Our target was the esterase TesA from Pseudomonas aeruginosa: QTLLVVGDSISAALGLDTSQGWVALLQKRLADEGYDYRVVNASISGDTSAGGLARLPALLAEEKPALVVIELGGNDGLRGMAPAQLQQNLASMAQKARAEGAKVLLLGIQLPPNYGPRYIEAFSRVYGAVAAQEKTALVPFFLEGVGGVQGMMQADGIHPALAAQPRLLENVWPTLKPLL

We began with this 72-residue minibinder: GPISKVFSKRVLRVVKEVLDKYGKEELRREFKAIDSTEEMVEKFKELVKDYGLNEEELKKVFSLILLELLLV

Predicted starting complex, target first:
């Protein structure tokens, strides 16, 4: 069976060797625990929810995944995009994946504190709203224990460090495992 | 639109000036050649050293430039 990851630079492991990224660790965990899953990492640095939505139909047709993991919205938020537009794009992605028979896992993204608390909260609520509306699985806070934590971020303060990659996997695994 | 108010006019102006002065495609090639995020941050600080940005402004300018160069 195929697990498709559609994410951005976090899942593309920007600043790291791809073999060190959390998606590579997921592939290893699946094999070590005896799951017959092939992980396809279709993540692109810089990608937004609009970019992911545009690419998704072709990825679904080509890979025919049993499970789609969506890790997008961070770049939408960094650009100050309207939360409603993010919600619409993520909901459309979930609908398209489900129409092709895939389960969907959505990874919730939190913005840095310098974006202001009202925007941060409105942005963060998008993921719960999409999950409720489209009946997806949800990791509410993908970067829990990572975002803004000393030693867990690369020098840019944007991308998770090498040391954070196992924690990213552990933030996802309890929700992902029951979907296998 | 309303979400562009997350970024100050000064932040948006600095981003535009940096991309106009150095060229978006040239900066992309230069930043893609950098092996580490530490070197990337040092190159970025050099590009914006004369704008007098505070820490919050620096982070926002850096994030927006990286996004324009398709590096985030």
């Amino acid at each position: 069976q195929t697990l498709l990851v559609v994410g951005d630079s976090i899942s593309a492991a920007l600043g790291l060797d791809t073999s060190q990224g959390w998606v590579a660790l997921l592939q290893k965990r699946l094999a070590d625990e005896g799951y017959d899953y092939r992980v396809v990492n279709a993540s692109i640095s810089g990608d937004t929810s609009a970019g992911g939505l545009a690419r998704l139909p072709a990825l679904l047709a080509e890979e025919k995944p049993a499970l789609v993991v969506i890790e997008l919205g961070g770049n939408d938020g960094l650009r100050g995009m309207a939360p409603a537009q993010l919600q619409q794009n993520l909901a459309s992605m979930a609908q398209k994946a489900r129409a092709e028979g895939a389960k969907v896992l959505l990874l919730g993204i939190q913005l840095p504190p310098n974006y202001g608390p009202r925007y941060i909260e409105a942005f963060s609520r998008v993921y719960g709203a999409v999950a409720a509306q489209e009946k997806t699985a949800l990791v509410p806070f993908f970067l829990e224990g990572v975002g803004g934590v000393q030693g867990m971020m690369q020098a840019d303060g944007i991308h998770p460090a090498l040391a954070a990659q196992p924690r990213l996997l552990e933030n996802v695994w309890p929700t992902l495992k029951p979907l296998l | 639109g309303p979400i562009s108010k997350v970024f100050s006019k000064r932040v948006l102006r600095v981003v535009k000036e940096v991309l106009d002065k150095y060229g978006k495609e040239e900066l992309r090639r230069e930043f893609k050649a950098i092996d580490s995020t530490e070197e990337m941050v040092e190159k970025f600080k050099e590009l914006v050293k004369d704008y007098g940005l505070n820490e919050e402004e620096l982070k926002k300018v850096f994030s927006l430039i990286l996004l324009e160069l398709l590096l985030v």

The site on TesA mixed nonpolar surfaces, from Leu14, Leu78, Tyr115 and Ile158, with polar and charged groups such as Arg79, Gln154 and Asp156. Much of it lay in loops, where backbone atoms can offer hydrogen bonds. Every structure here was modelled and every binding effect predicted from those models, with nothing measured.

The starting design, which had no reliable placement on the target, was our first baseline, meaning the best design so far. Carrying Leu71Val, the binder was predicted to bind worse than that baseline. The mutation shortened a side chain in its C-terminal loop, but with neither version placed reliably, contacts could not tell us why.

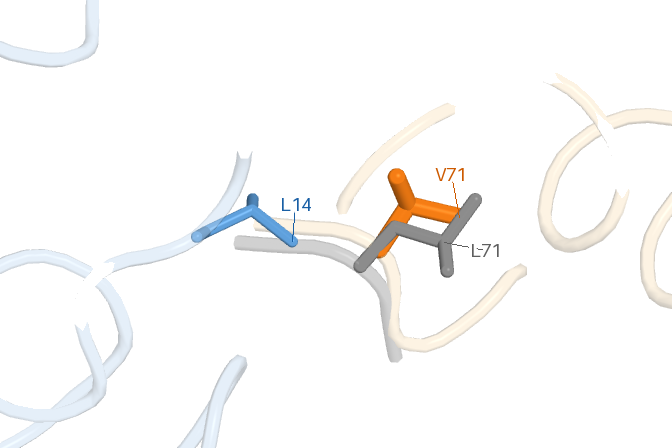
Here is Leu71Val near target Leu14, with the old side chain in gray, the new one in orange and the target residue in blue. These views use one predicted model apiece and draw its polar contacts as dashes; the text counts only contacts that most of the models share.

The predicted effect of Leu70Gly, next door in the same loop, was weaker binding. Glycine removes the side chain and loosens the backbone, though again there was no trustworthy interface to inspect.

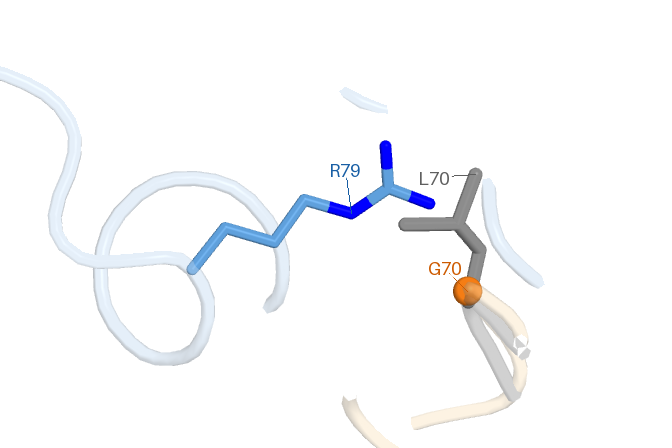
This is Leu70Gly beside target Arg79, with the old binder laid onto the new pose.

Here's what Val41Asn and Leu70His did together: they lowered predicted affinity. Both replaced nonpolar side chains with more polar ones, in the binder's fourth helix and terminal loop respectively. Placement remained uncertain, and neither mutation could be blamed alone.

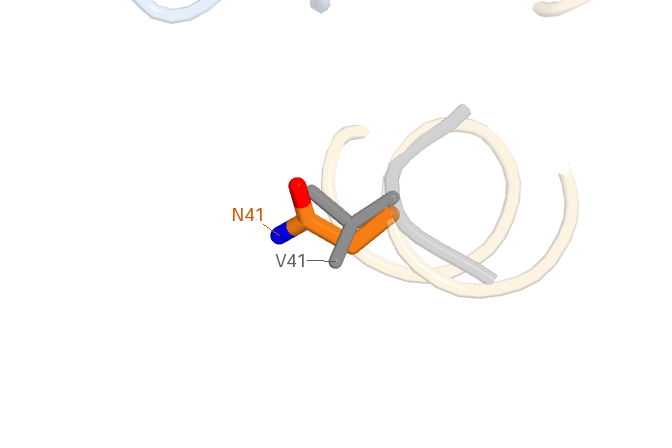
Val41Asn appears with the old binder laid onto the new pose and no target residue near enough to draw.

For Ser63Leu, in the binder's fifth helix, the prediction was greatly improved binding. The binder now took a well-defined position, with Leu63 resting against target Leu78 and Ile158. Serine is small and polar, whereas leucine could plausibly bridge those two greasy side chains and shield them from water. This variant became the baseline.

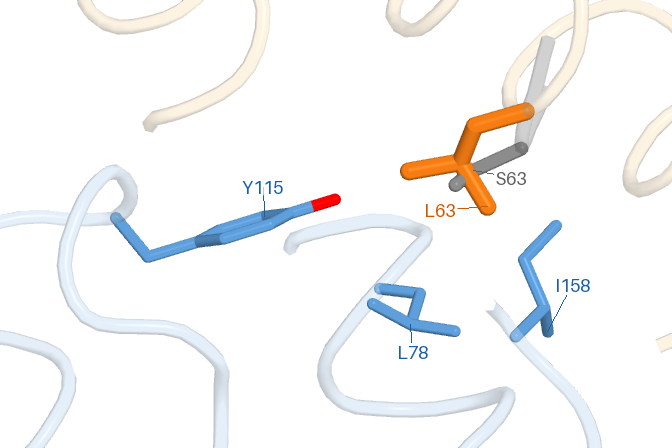
Ser63Leu is shown among target Leu78, Tyr115 and Ile158.

In terms of predicted binding, Leu70Gly on this new background was a step backward. Binder Leu70 had only grazed target Ser45, Gly46 and Arg79, and the glycine made a backbone-to-backbone hydrogen bond with Gly46. But binder Val72 traded packing against target Asn75 for Leu78 and Ile158, while binder Leu63 lost its contact with Leu78. That rearrangement may have cost more than the new bond returned.

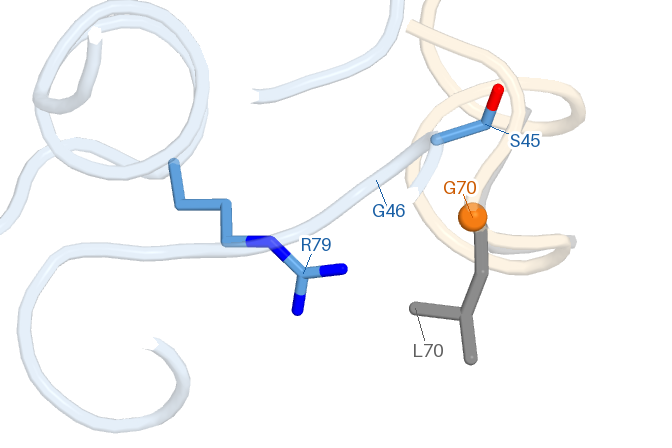
Here Leu70Gly sits by target Ser45, Gly46 and Arg79.

A note on Ile3Leu, in the binder's first helix: it improved predicted affinity. Both isomers lay against target Arg79, whose side chain has a hydrocarbon stem, so the contacts did not explain the gain. Perhaps leucine fitted more comfortably, or its greater liking for helices helped. Leu3 joined Leu63 in the baseline.

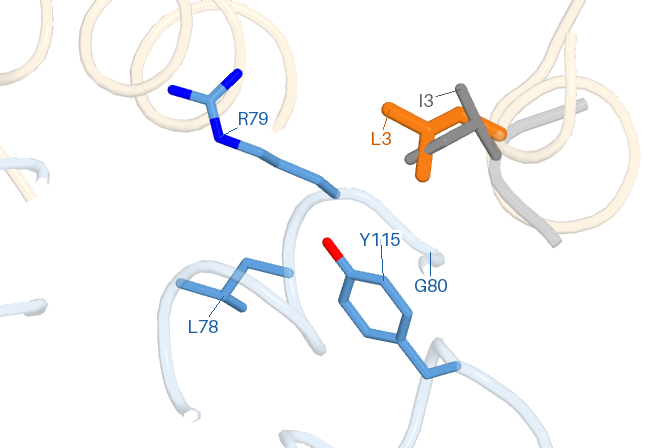
Ile3Leu is seen with target Leu78, Arg79, Gly80 and Tyr115.

Carrying Leu66Phe in its fifth helix, the binder was expected to bind much like the baseline. The leucine had brushed target Ile158, and the ring brushed both Asp156 and Ile158. Elsewhere, binder Phe62 and Val72 gained packing against Ile158, and binder Leu70 against target Gly46. The added contacts brought no clear advantage, and the baseline stood.

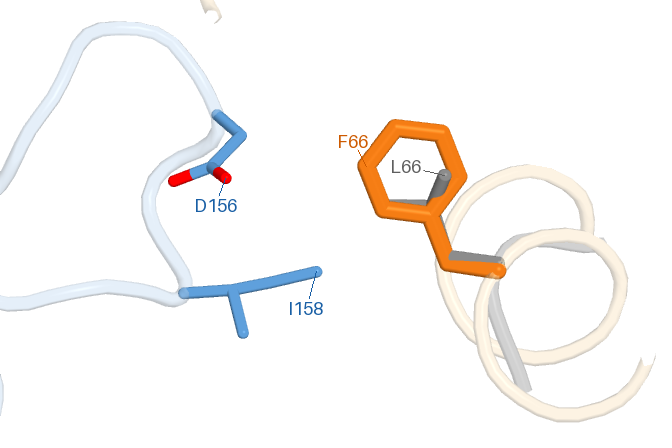
This view shows Leu66Phe with target Asp156 and Ile158.

The expected effect of Leu63Trp with Leu71Ile was much weaker binding. In the baseline, Leu63 met target Leu78 and Ile158, while Leu71 lay against target Leu14 and hydrogen-bonded through its backbone to His159. The variant could no longer be placed reliably. Tryptophan may have been too bulky, or isoleucine's branching may have disturbed the loop; the pair did not separate these possibilities.

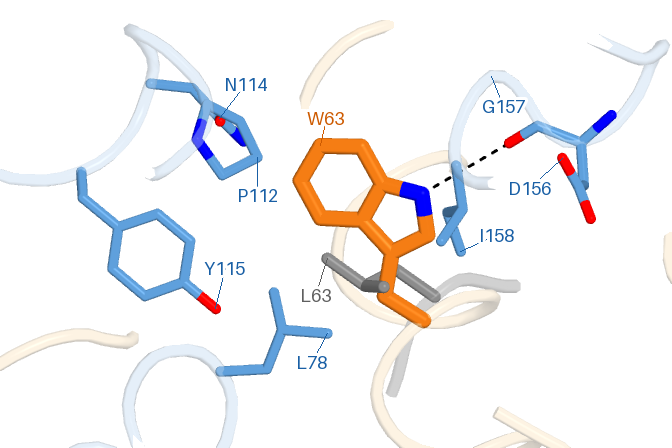
Leu63Trp is drawn with target Leu78, Pro112, Asn114, Tyr115, Asp156, Gly157 and Ile158.

Here's what Val6Met and Thr37Phe did to this binder: they sharply lowered computed affinity. Val6, in the first helix, had rested on target Tyr115. Thr37, in the fourth, had hydrogen-bonded to target Gln154 and the backbone of Ala155, while packing against Gln154 and Asp156. With both changed, no dependable binding mode remained. Phenylalanine is large and lacks threonine's hydroxyl, which made it a reasonable suspect, but the methionine could have contributed.

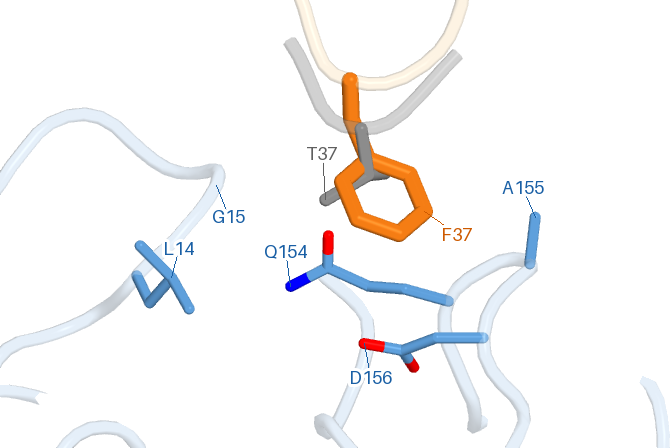
Thr37Phe appears alongside target Leu14, Gly15, Gln154, Ala155 and Asp156.

For Leu66Phe combined with Leu70Gly, the prediction was slightly improved binding. Phe66 held no consistent contact with the target, and Gly70 only skimmed target Ser45 and Gly46, losing leucine's light touch on Arg79. Binder Phe62 and Val72 gained packing against target Ile158, but they had done so with Leu66Phe alone, so the small gain had no clear explanation. Since Leu70Gly had twice fared worse by itself, its effect apparently depended on the surrounding sequence. Both mutations entered the baseline.

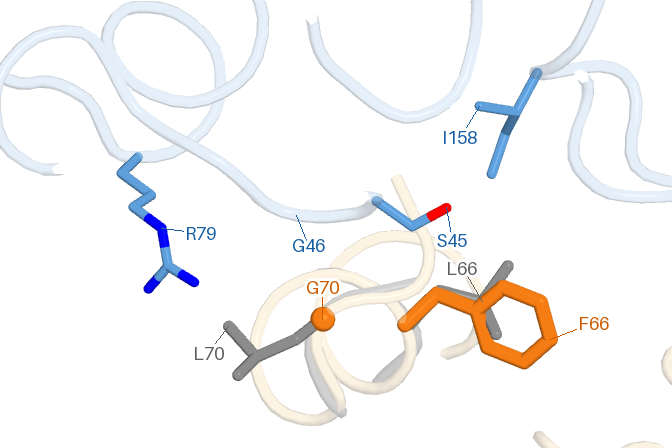
Leu70Gly and Leu66Phe are shown with target Ser45, Gly46, Arg79 and Ile158.

In terms of modelled binding, Val6Phe was neither a clear gain nor a loss. The ring kept valine's contact with target Tyr115 and reached Tyr119, while binder Leu67 picked up packing against target Arg79. This first-helix position seemed to have room for an aromatic side chain without needing one, and Val6 stayed.

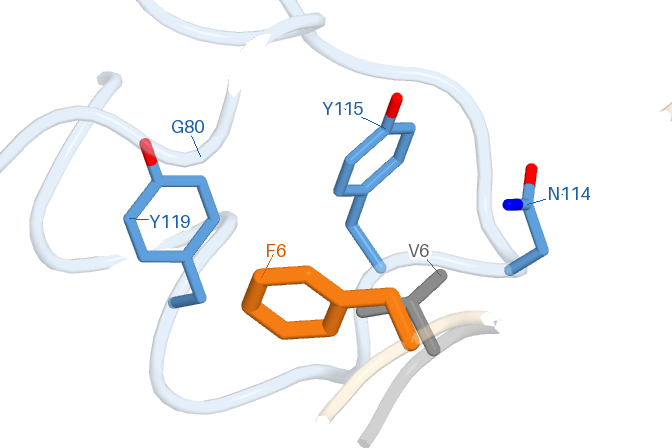
Here is Val6Phe with target Gly80, Asn114, Tyr115 and Tyr119.

A note on Leu67Ile, in the fifth helix: it weakened predicted affinity. Isoleucine kept the packing against target Leu78 and the backbone hydrogen bond to Arg79, and added packing against Arg79. Binder Phe66 also gained contacts with target Ile158 and His159, and binder Val72 with Leu78. None of that explained a loss, though branching close to the backbone may have suited the helix poorly.

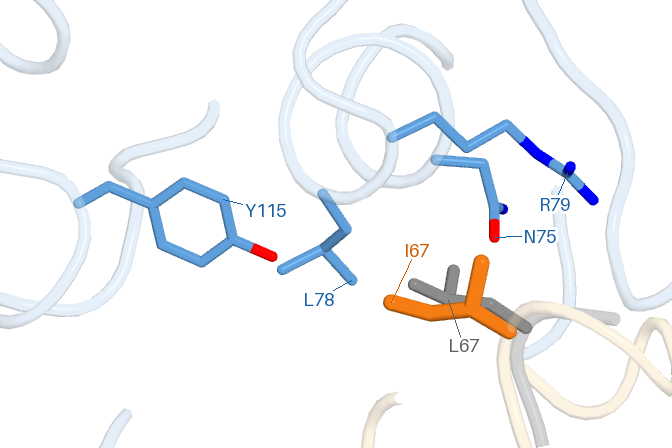
Leu67Ile is pictured with target Asn75, Leu78, Arg79 and Tyr115.

Carrying Asp35Asn and Thr37Ser, the binder was predicted to bind worse than the baseline. Its loop residue 35 just grazed target Gly15 either way. Ser37 kept the hydrogen bond to target Gln154 and lay against Ala155, but lost the bond to that residue's backbone and the packing against Gln154 and Asp156. Binder Val41 also lost contact with Asp156, although binder Leu67 gained packing against target Arg79. Threonine's methyl group may have helped seat this region, but the charge removed at position 35 could also have mattered.

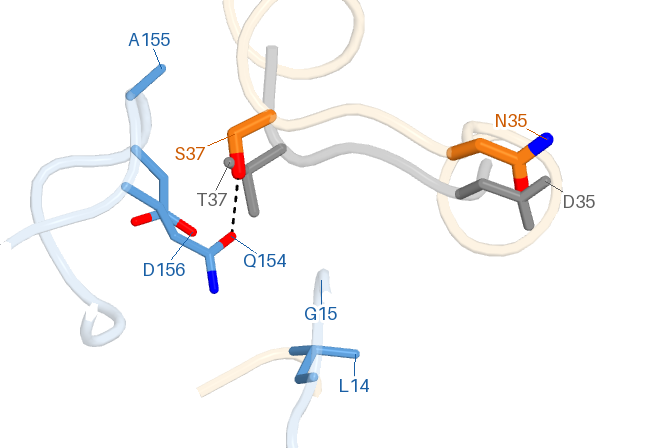
Thr37Ser and Asp35Asn appear with target Leu14, Gly15, Gln154, Ala155 and Asp156.

The computed effect of Leu3Gln with Leu71Tyr was far weaker binding. Gln3 exchanged packing against target Arg79 for a hydrogen bond to the backbone of Leu78. Tyr71 kept its backbone bond to target His159 but lost contact with Leu14, and binder Leu63 came away from target Leu78. New packing of binder Pro2 against target Tyr119, and binder Leu67 against Arg79, apparently could not replace those nonpolar contacts. Either mutation might have driven the loss.

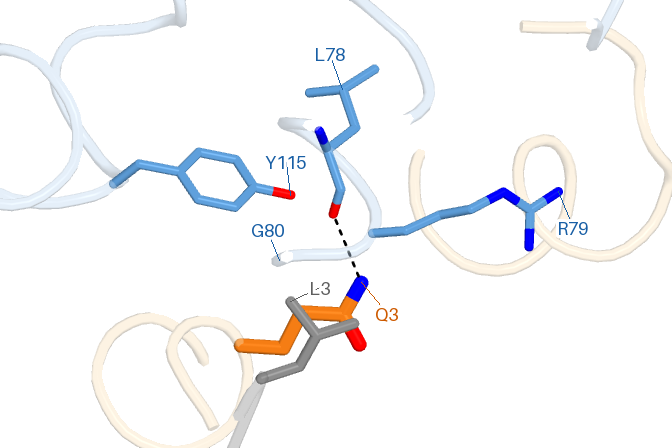
This view shows Leu3Gln with target Leu78, Arg79, Gly80 and Tyr115.

Here's what Leu3Tyr did: it lowered expected affinity. Tyrosine still lay against target Arg79 and added a hydrogen bond to the backbone of Leu78, while binder Leu67 gained packing against Arg79. However, binder Leu63 lost target Leu78, binder Leu71 lost its bond to target His159, and binder Lys5 approached the similarly charged target Arg118. The larger side chain may have shifted the wider interface.

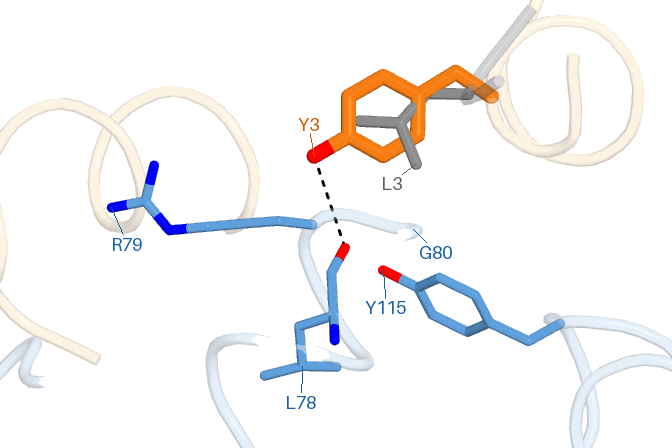
Leu3Tyr is drawn beside target Leu78, Arg79, Gly80 and Tyr115.

For Phe62Leu, in the fifth helix, the prediction was improved binding. Phenylalanine had contacted target Asp156 and Ile158, and leucine kept only Asp156. But binder Phe66, one helical turn along, now settled against both, suggesting that the smaller neighbour gave its ring room. This variant became the baseline.

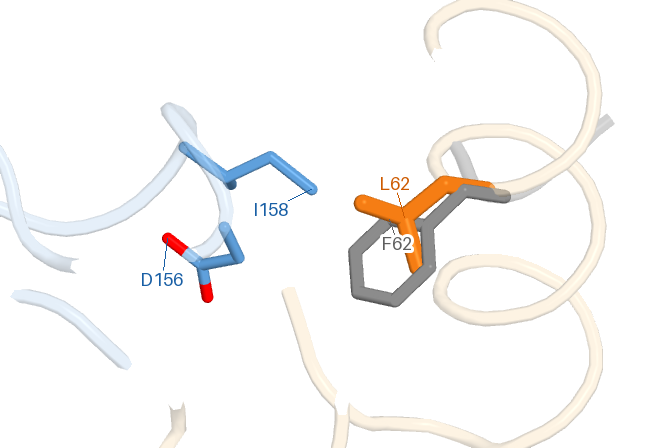
Phe62Leu is seen with target Asp156 and Ile158.

That left Ile3Leu, Phe62Leu, Ser63Leu, Leu66Phe and Leu70Gly in the best design overall, which had a confidently modelled interface and was predicted to bind far better than the start: GPLSKVFSKRVLRVVKEVLDKYGKEELRREFKAIDSTEEMVEKFKELVKDYGLNEEELKKVLLLIFLELGLV

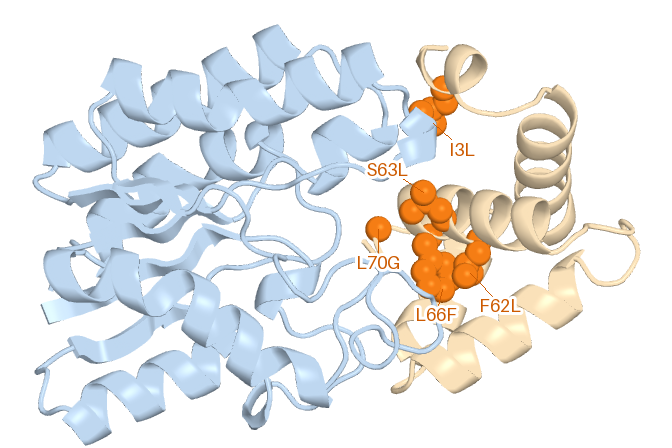
The whole final complex shows the target in pale blue and the binder in pale orange, with side chains that differ from the start as orange spheres.

So what did this target want from a binder? Above all, the predictions favored leucine at binder position 63, spanning target Leu78 and Ile158. Around it they favored leucine at 3 against target Arg79, leucine at 67 against Leu78, and leucine at 62 beside Phe66, together covering target Asp156 and Ile158. On the less certain evidence of paired mutations, they favored keeping binder Thr37, hydrogen-bonded to target Gln154 and Ala155. In the binder's tail, Leu71 supplied packing against target Leu14, and the backbone of residues 71 and 72 bonded to target His159, Ser9, Asn75 and Gly46. Binder position 6 accepted valine or phenylalanine against target Tyr115.

The predictions argued against isoleucine at 67, tyrosine at 3, glycine at 70 on its own and, more tentatively, bulky rings at 37 or 63. Extra contacts were no guarantee of better predicted binding, and every variant that pulled binder Leu63 away from target Leu78 fared worse, even when it gained a hydrogen bond.